# Side-chain changes in an antibody Fv against P56860

The target is the protein with UniProt accession P56860.

Target sequence: MMTAEVRTPEQGGGPLTTEPRAPRSAPGHADASAPAFGPETDPRDIIRWALAAHPDLLMPSAFNLNGVVLLDLAAQAGYRGEVVFVDTGYHFPETLATRDRLESRYPELTFVTLNAGASPDDGQTPPDLYASDPDACCAARKVDPLQRYLKEQGPSALLNARSRDQASTRADIPFVEEGGARRRVNPLAHWTREQLEAYAAEHDLPVNPLYFDGFLSIGCWPCTRAVKPGEDARAGRWAGKGKTECGLWQGENKL

Starting Fv, with VH and VL each numbered sequentially: VH: QVQLVQSGAEVKKPGASVKLSCKASGYTFTYYYINWVRQAPGKGLEWIAHINPMGGSTYYNEKFKGRATLTADKSTSTAYMQLSSLRSEDTAVYFCARDMYYYGMDVWGQGTTVTVSS VL: DIVMTQSPSSLSASVGDRVTITCKASQDISNYVAWYQQKPGKAPKALIYAASSLQSGVPDRFTGSGSGTDFTLTISSLQPEDFADYFCQQYNSYPYTFGGGTKVEIK

Folding the sequences together gives this model.
């Protein structure tokens, strides 16, 4: 026994004129099913569905190009919730400046900064955790603070800026990801980097200045370098360490 | 070598218009805002407006809105400011300067003197 | 508009002196302050961005400090080429605004 029956978003051939709703008028315990979204679906329609299905939707962001584009699209689609940023103490100053520009631009949103601990300028020498054990450093300074906040807030879904074009490790991300503690919605799943860049230019979005110096995936300064021509966009993350993803999206602690 | 080279001095009568140019070289023109800043004789610096050449978006100091018009030509890496309905108070040196927000206005043009007199 | 109140408006100093120039913003502008040097008939030259970060090629005798509303430019040992006008500028909010300037003159 055994045959796995695969359900795909493309098989949701019912009347898609009906918006998914959360909450339902019925007994109130079933989650709304996602419509069949496709590569040409406007990300704002995905976000509007997510808001209706999940009024408690939260948006974590590191304010990379994808995140900035998602934030603008979400604001247009009626998102008025929190934008949650973890200050690891290791962010580039350029990243913090990008956050400040976004706060000024979107006064209708609530920007929440979670502090992971002391600044790297506290006199500690760098043979520390980010160099010797980047997984433990990421857990302590990024994953744990965010997980703690999400347990306190209890959202039923997250709005994420991941796209398939970002890296080979993301090539198969769906628009809506089930499992884990909460649903994850990826409205930009099928957008290319070129589409993101064009959108940001058209709307004069605050883009991290380091992006223009070849930092195509920007994390903390100890674990980030500019990518070389022809490399994967995330090749600058944890270079030489064998790590390709943060613990936020891995294993049983998946957000 | 990063440079901003501005057009030459202008003498105008009140009510005329002037169009100033700022040609960029030595960097990717579309990555930086171009700001226009003026300095009247013996006075401080006054920000007029800026343009993002990447998408053509502009923001104007309200004091100059309706009189100043910023454009950029990506094919020649040149930014322009037109100032209309000139008055004697518009007599100043006009500078262009690039910025990428966080780093401030790091490179300035040499300035263009505009004299408005009857 | 954010007003940048710069002081003093002028000062006289000798080569080797420590010089301090202040700017006070009319509201909190975080660290989005730049400092410029301007010599007669010349364009401004960038010295400091983000309140305390040194622009490329600027000597380390120039130091910027402050956050929020109170900002300081310090020249630790004044050199002959440092006699000039100095301006602060905020870029936290539109319109960008400059301080009134400080003229540093040889004594």
């Amino acid at each position: 026994m055994m045959t796995a029956e695969v359900r795909t978003p493309e098989q949701g051939g019912g009347p898609l004129t009906t918006e998914p709703r959360a909450p339902r008028s019925a007994p109130g315990h079933a989650d709304a099913s996602a419509p069949a979204f496709g590569p040409e679906t406007d990300p704002r329609d995905i976000i509007r569905w997510a808001l209706a299905a999940h009024p408690d939707l939260l948006m974590p962001s590191a304010f990379n190009l994808n995140g900035v584009v998602l934030l603008d699209l979400a604001a247009q689609a009626g998102y008025r919730g929190e934008v949650v940023f973890v200050d690891t103490g290791y962010h580039f100053p350029e990243t913090l400046a990008t956050r400040d520009r976004l706060e000024s631009r979107y006064p209708e949103l609530t920007f929440v900064t979670l502090n992971a601990g002391a600044s790297p300028d506290d006199g500690q020498t760098p043979p520390d955790l980010y160099a010797s054990d980047p997984d433990a450093c990421c857990a302590a300074r990024k994953v744990d603070p965010l997980q703690r906040y999400l347990k306190e807030q209890g959202p039923s879904a997250l709005l994420n800026a991941r796209s398939r074009d970002q890296a080979s490790t993301r090539a198969d991300i769906p628009f809506v990801e089930e499992g884990g503690a909460r649903r994850r919605v990826n409205p930009l799943a099928h957008w290319t980097r070129e589409q993101l860049e064009a959108y940001a230019a058209e709307h004069d979005l605050p883009v991290n200045p380091l992006y223009f110096d070849g930092f195509l995936s920007i994390g903390c300064w100890p674990c980030t370098r500019a990518v070389k021509p022809g490399e994967d966009a995330r090749a600058g993350r944890w270079a030489g360490k064998g790590k390709t993803e943060c613990g936020l999206w891995q294993g049983e602690n998946k957000l | 070598q990063v440079q901003l080279v501005q057009s030459g001095a202008e003498v105008k009568k009140p009510g005329a218009s002037v169009k100033l140019s700022c040609k960029a070289s030595g960097y990717t023109f579309t990555y930086y805002y171009i700001n226009w800043v003026r300095q009247a004789p013996g006075k401080g610096l006054e920000w007029i407006a800026h343009i993002n050449p990447m998408g053509g978006s502009t923001y104007y100091n309200e004091k100059f809105k309706g009189r100043a018009t910023l454009t950029a030509d990506k094919s020649t890496s040149t930014a322009y400011m037109q100032l209309s309905s000139l008055r004697s108070e518009d007599t100043a040196v006009y500078f262009c300067a690039r910025d990428m927000y966080y780093y401030g206005m790091d490179v300035w043009g040499q300035g263009t003197t505009v004299t408005v007199s009857s | 508009d954010i007003v940048m109140t710069q002081s003093p408006s002028s000062l006289s100093a000798s080569v080797g002196d420590r010089v301090t120039i202040t700017c006070k913003a009319s509201q909190d502008i975080s660290n989005y302050v730049a400092w410029y040097q301007q010599k007669p008939g010349k364009a401004p030259k960038a010295l400091i961005y983000a309140a305390s970060s040194l622009q490329s090629g600027v000597p380390d005798r120039f130091t910027g400090s402050g956050s929020g509303t109170d900002f300081t430019l310090t020249i630790s040992s004044l050199q002959p080429e440092d006699f000039a006008d100095y301006f602060c500028q905020q870029y936290n909010s539109y319109p960008y605004t400059f301080g009134g300037g400080t003229k540093v003159e040889i004594k």

None of these antibodies has been made or assayed; all structures and binding effects are predictions.

## CDR-H2

Round 1 introduces VH Met54Tyr, and predicted affinity decreases sharply from that of the starting design. The methionine rests against target Ala201 and Phe212, whereas the tyrosine variant cannot be placed reliably on the target. A rigid ring ending in a hydroxyl may suit this nonpolar patch less well than a flexible thioether.

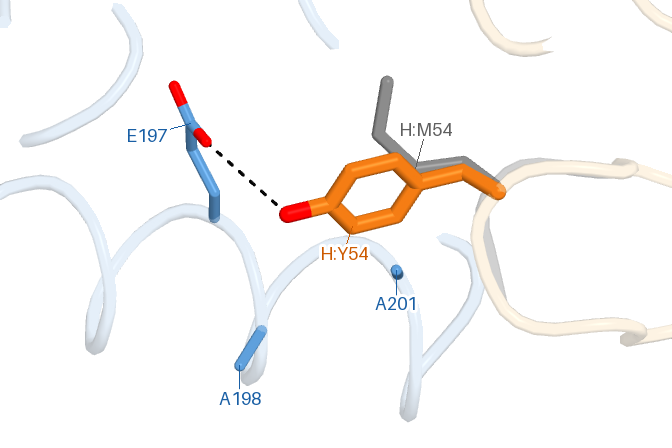
VH Met54Tyr, with the old binder overlaid on the new pose, shows the old side chain in gray, the new in orange, and target Glu197, Ala198 and Ala201 in blue. Each close-up shows one of several predicted models, with close polar atoms joined by dashes; the description keeps to bonds found in a majority of the models.

In round 2, VH Met54Glu gives a much poorer predicted binder. The methionine's contacts with target Ala201 and Phe212 give way to an uncertain binding mode. Burying a carboxylate there is probably costly, particularly with target Glu197 nearby. The starting design remains the running best.

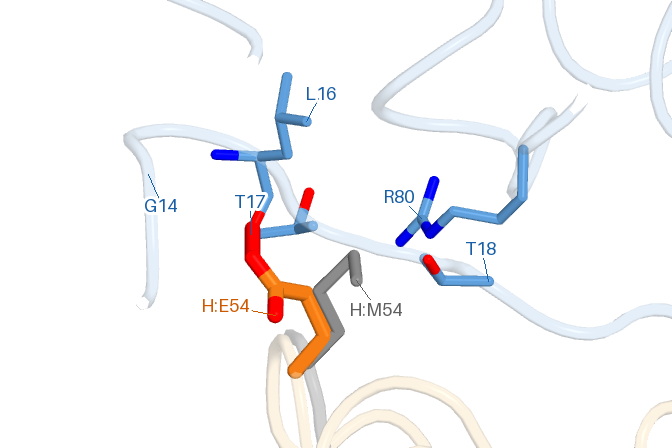
VH Met54Glu is overlaid in the new pose, with target Gly14, Leu16, Thr17, Thr18 and Arg80.

With VH Met54Trp in round 3, predicted binding is improved. The tryptophan keeps the contacts with target Ala201 and Phe212 and also reaches Glu197, Ala200 and Val207. Its broad indole seems to cover more of the patch without the oxygen-bearing tip of tyrosine or glutamate. This variant becomes the running best.

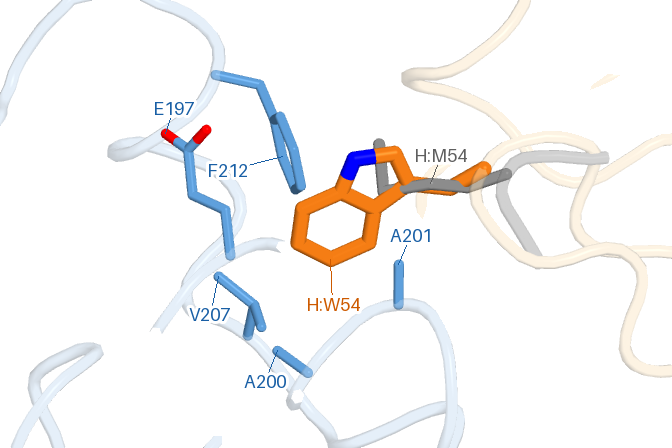
VH Met54Trp is shown with target Glu197, Ala200, Ala201, Val207 and Phe212.

## The aromatic residues of CDR-H3 and VL

Round 4 tries VH Tyr102Trp, which is predicted to destabilize the complex severely. The tyrosine lies against target Pro93, Glu94 and Ala97 on a helix, and with tryptophan no dependable arrangement emerges. The larger ring may not fit this surface, and tyrosine stays.

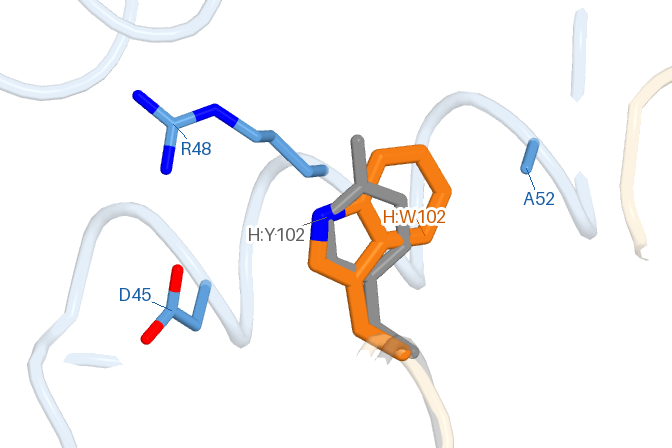
VH Tyr102Trp is overlaid in the new pose, with target Asp45, Arg48 and Ala52.

VH Tyr103Phe follows in round 5, and predicted binding is greatly reduced. The tyrosine touches target Glu94 and Pro209 and hydrogen-bonds to Glu94; the phenylalanine variant has no well-defined position on the target. Because the mutation removes only the hydroxyl, that hydrogen bond is probably important.

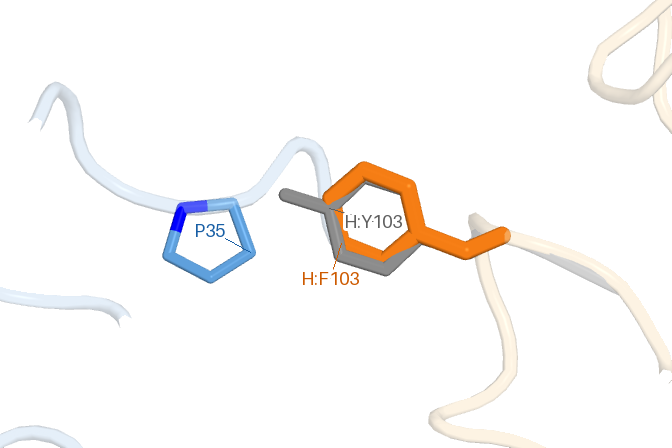
VH Tyr103Phe is overlaid in the new pose, with target Pro35.

Round 6, VL Tyr96Asn, yields a far poorer predicted binder. Neither residue makes consistent contact with the target. Elsewhere, VH Tyr33 stops packing against target Asp204, while VH Ser57 gains a hydrogen bond to it. These shifts do not readily explain so large a loss, though the tyrosine may help support the neighboring loops.

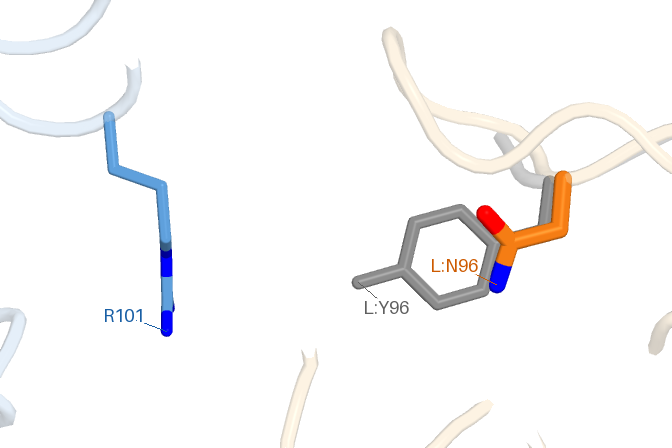
VL Tyr96Asn is shown with target Arg101.

For VL Tyr32His in round 7, predicted affinity decreases steeply. The tyrosine sits against target Ala97 and Asp100 and hydrogen-bonds to the aspartate, but the histidine complex is too uncertain to assign contacts. The shorter side chain may be unable to supply both interactions. The running best still carries only VH Met54Trp.

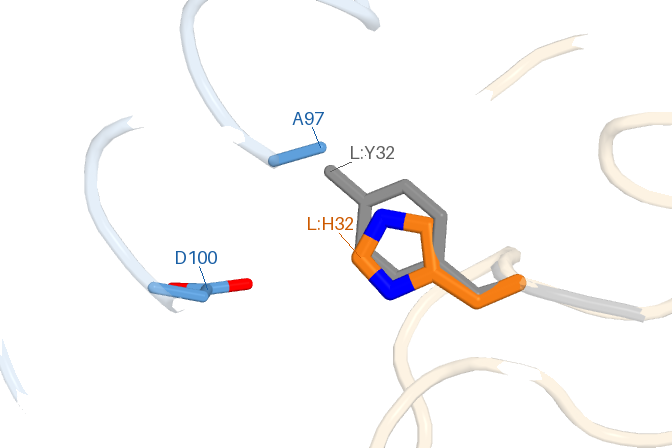
VL Tyr32His is overlaid in the new pose, with target Ala97 and Asp100.

Round 8 brings VH Tyr101Trp, and predicted affinity increases greatly. In the running best, the tyrosine leans only on target Arg101, whereas the tryptophan spans both Arg101 and Ala97. An indole offers a wide, electron-rich face that suits an arginine, and covering the alanine's methyl group probably adds to the gain. The mutation joins VH Met54Trp in the running best.

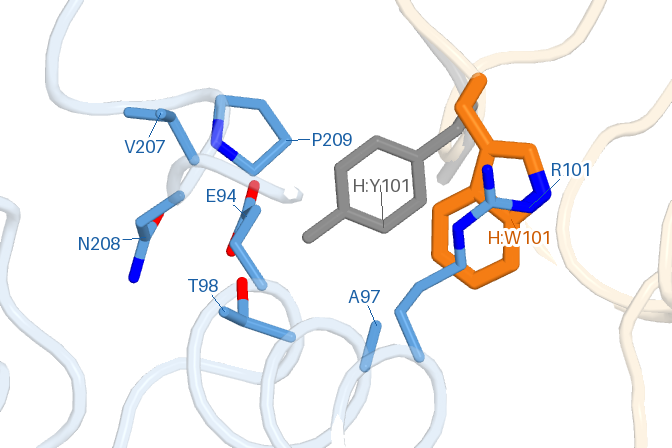
VH Tyr101Trp is shown with target Glu94, Ala97, Thr98, Arg101, Val207, Asn208 and Pro209.

In round 9, VH Tyr102Met is predicted to destabilize the complex strongly. The ring that meets target Pro93, Glu94 and Ala97 is gone, and the Fv no longer settles into a credible pose. Together with round 4, this suggests that the site depends on tyrosine's particular shape more than on hydrophobic bulk.

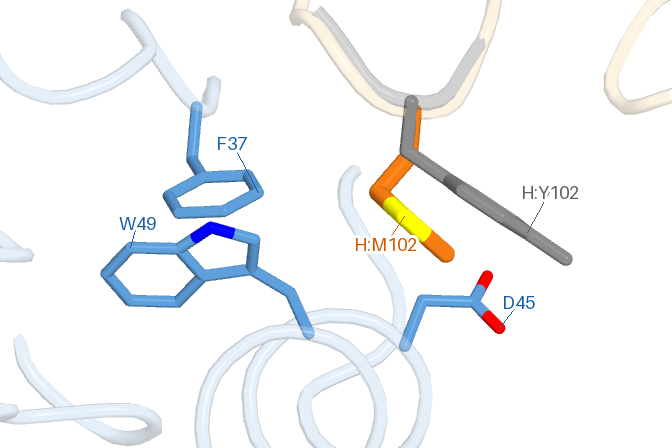
VH Tyr102Met is overlaid in the new pose, with target Phe37, Asp45 and Trp49.

## The CDR-L1 edge

Round 10 makes VL Ser30Asn, with predicted binding essentially unchanged. The serine only grazes target Asp100, while the asparagine hydrogen-bonds to it. A neutral hydrogen bond at the rim may do little more than replace one with water. The running best keeps serine.

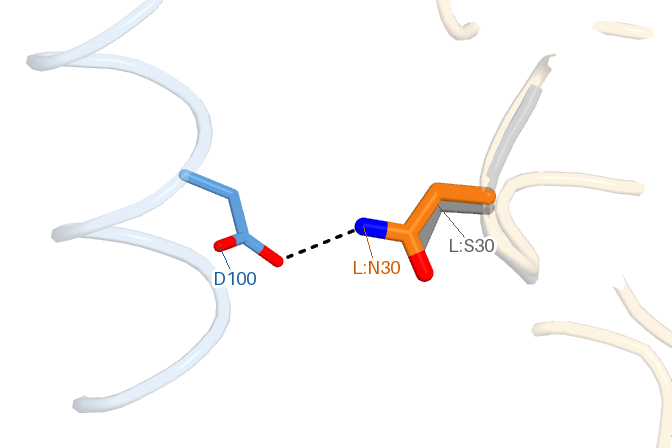
VL Ser30Asn is shown with target Asp100.

VL Ser30Arg, in round 11, gives a better predicted binder. In place of the serine's glancing contact, the arginine lies along target Asp100, forms a salt bridge with it and hydrogen-bonds to target Ser104. Its positive charge and longer reach plausibly supply what asparagine lacks. The mutation is carried forward alongside the two tryptophans.

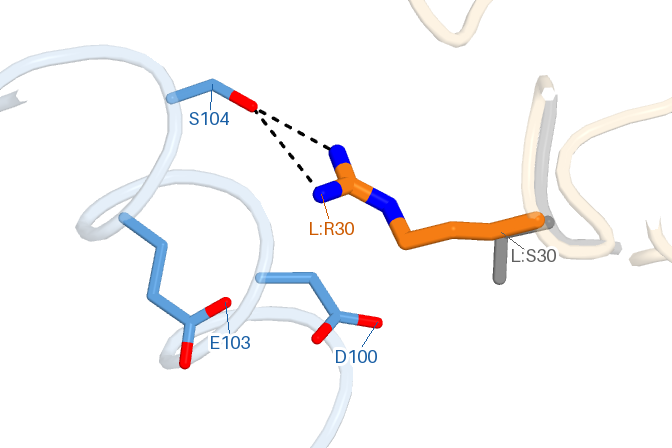
VL Ser30Arg is shown with target Asp100, Glu103 and Ser104.

## Around target Asp100 and Arg101

With VH Trp101Gln in round 12, predicted binding is reduced. The glutamine still touches target Arg101 and adds a hydrogen bond to it, but gives up target Ala97. VH Tyr33 also loses its own hydrogen bond to that arginine. The new polar contact apparently does not repay these losses, and tryptophan is retained.

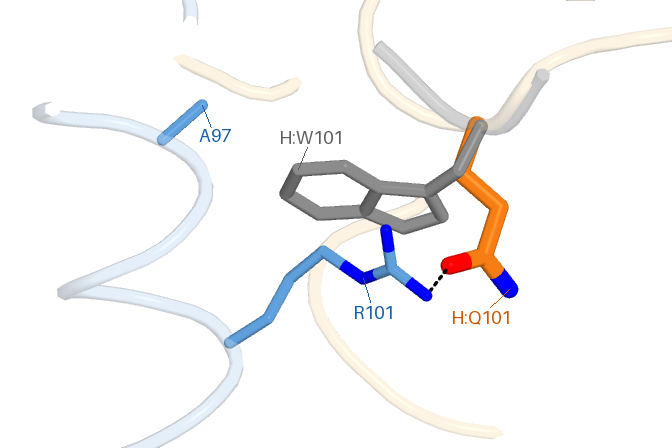
VH Trp101Gln is shown with target Ala97 and Arg101.

Round 13 introduces VH Tyr33Arg, and predicted affinity decreases. The tyrosine hydrogen-bonds to target Arg101 and Asp204 and rests against the latter. The arginine loses these contacts and puts a positive charge near target Arg101, where repulsion is likely. Farther away, VL Asp28 approaches the similarly charged target Glu10, and VL Ser93 gains a hydrogen bond to target Gln11. The running best is unchanged.

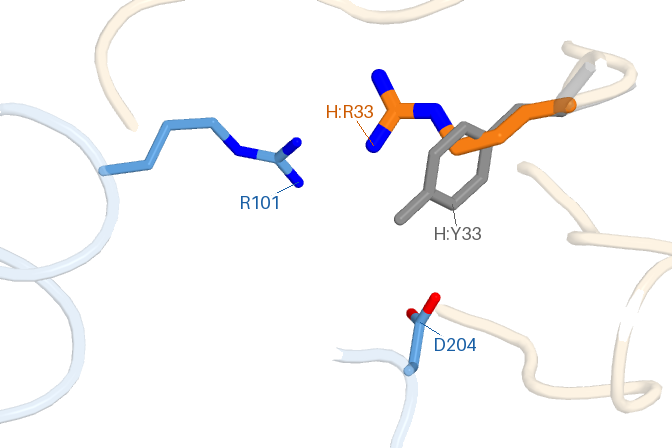
VH Tyr33Arg is shown with target Arg101 and Asp204.

In round 14, VL Tyr32Asn produces a much poorer predicted binder. Without the tyrosine's packing against target Ala97 and Asp100 and its hydrogen bond to Asp100, the placement of the Fv becomes unreliable. Asparagine and histidine can both form hydrogen bonds, so polarity alone seems insufficient here; the length and surface of the phenol probably matter too.

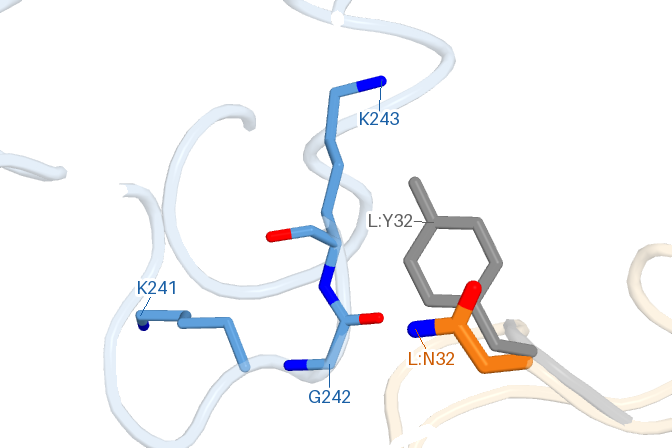
VL Tyr32Asn is overlaid in the new pose, with target Lys241, Gly242 and Lys243.

## The whole interface

The best design overall is that of round 11, VH Met54Trp + VH Tyr101Trp + VL Ser30Arg. It is a far better predicted binder than the starting Fv, and its interface is modelled with confidence.

Its sequence: VH: QVQLVQSGAEVKKPGASVKLSCKASGYTFTYYYINWVRQAPGKGLEWIAHINPWGGSTYYNEKFKGRATLTADKSTSTAYMQLSSLRSEDTAVYFCARDMWYYGMDVWGQGTTVTVSS VL: DIVMTQSPSSLSASVGDRVTITCKASQDIRNYVAWYQQKPGKAPKALIYAASSLQSGVPDRFTGSGSGTDFTLTISSLQPEDFADYFCQQYNSYPYTFGGGTKVEIK

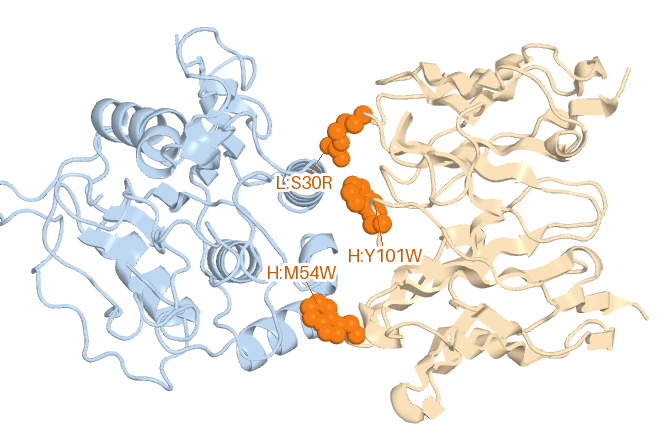
The final complex is shown with the target in pale blue, the Fv in pale orange, and VH Trp54, VH Trp101 and VL Arg30 as orange spheres.

The predictions favor a largely aromatic binding surface spanning two stretches of the target, Pro93 to Ser104 and Glu197 to Phe212. Tryptophan is preferred at VH 54, over the patch around target Ala201, Val207 and Phe212, and at VH 101, against target Ala97 and Arg101. At VL 30, they favor a long, positive side chain that pairs with target Asp100.

Tyrosine is favored over every replacement tried at VH 33, VH 103 and VL 32, where it combines packing with a hydrogen bond to target Asp204, Glu94 and Asp100, respectively. It is also preferred at VH 102, against the helix, and at VL 96, despite making no steady target contact there. VH Tyr31 and Met100 contact target Phe212, and VH Asn52 and Ser57 contact target Asp204, but these positions are not varied, so their preferences remain open.

The predictions argue against glutamate or tyrosine at VH 54, a smaller polar residue at VH 101, and a positive charge at VH 33 beside target Arg101. They also warn against treating aromatic residues as interchangeable: the same change from tyrosine to tryptophan greatly increases predicted affinity at VH 101 and greatly decreases it at VH 102.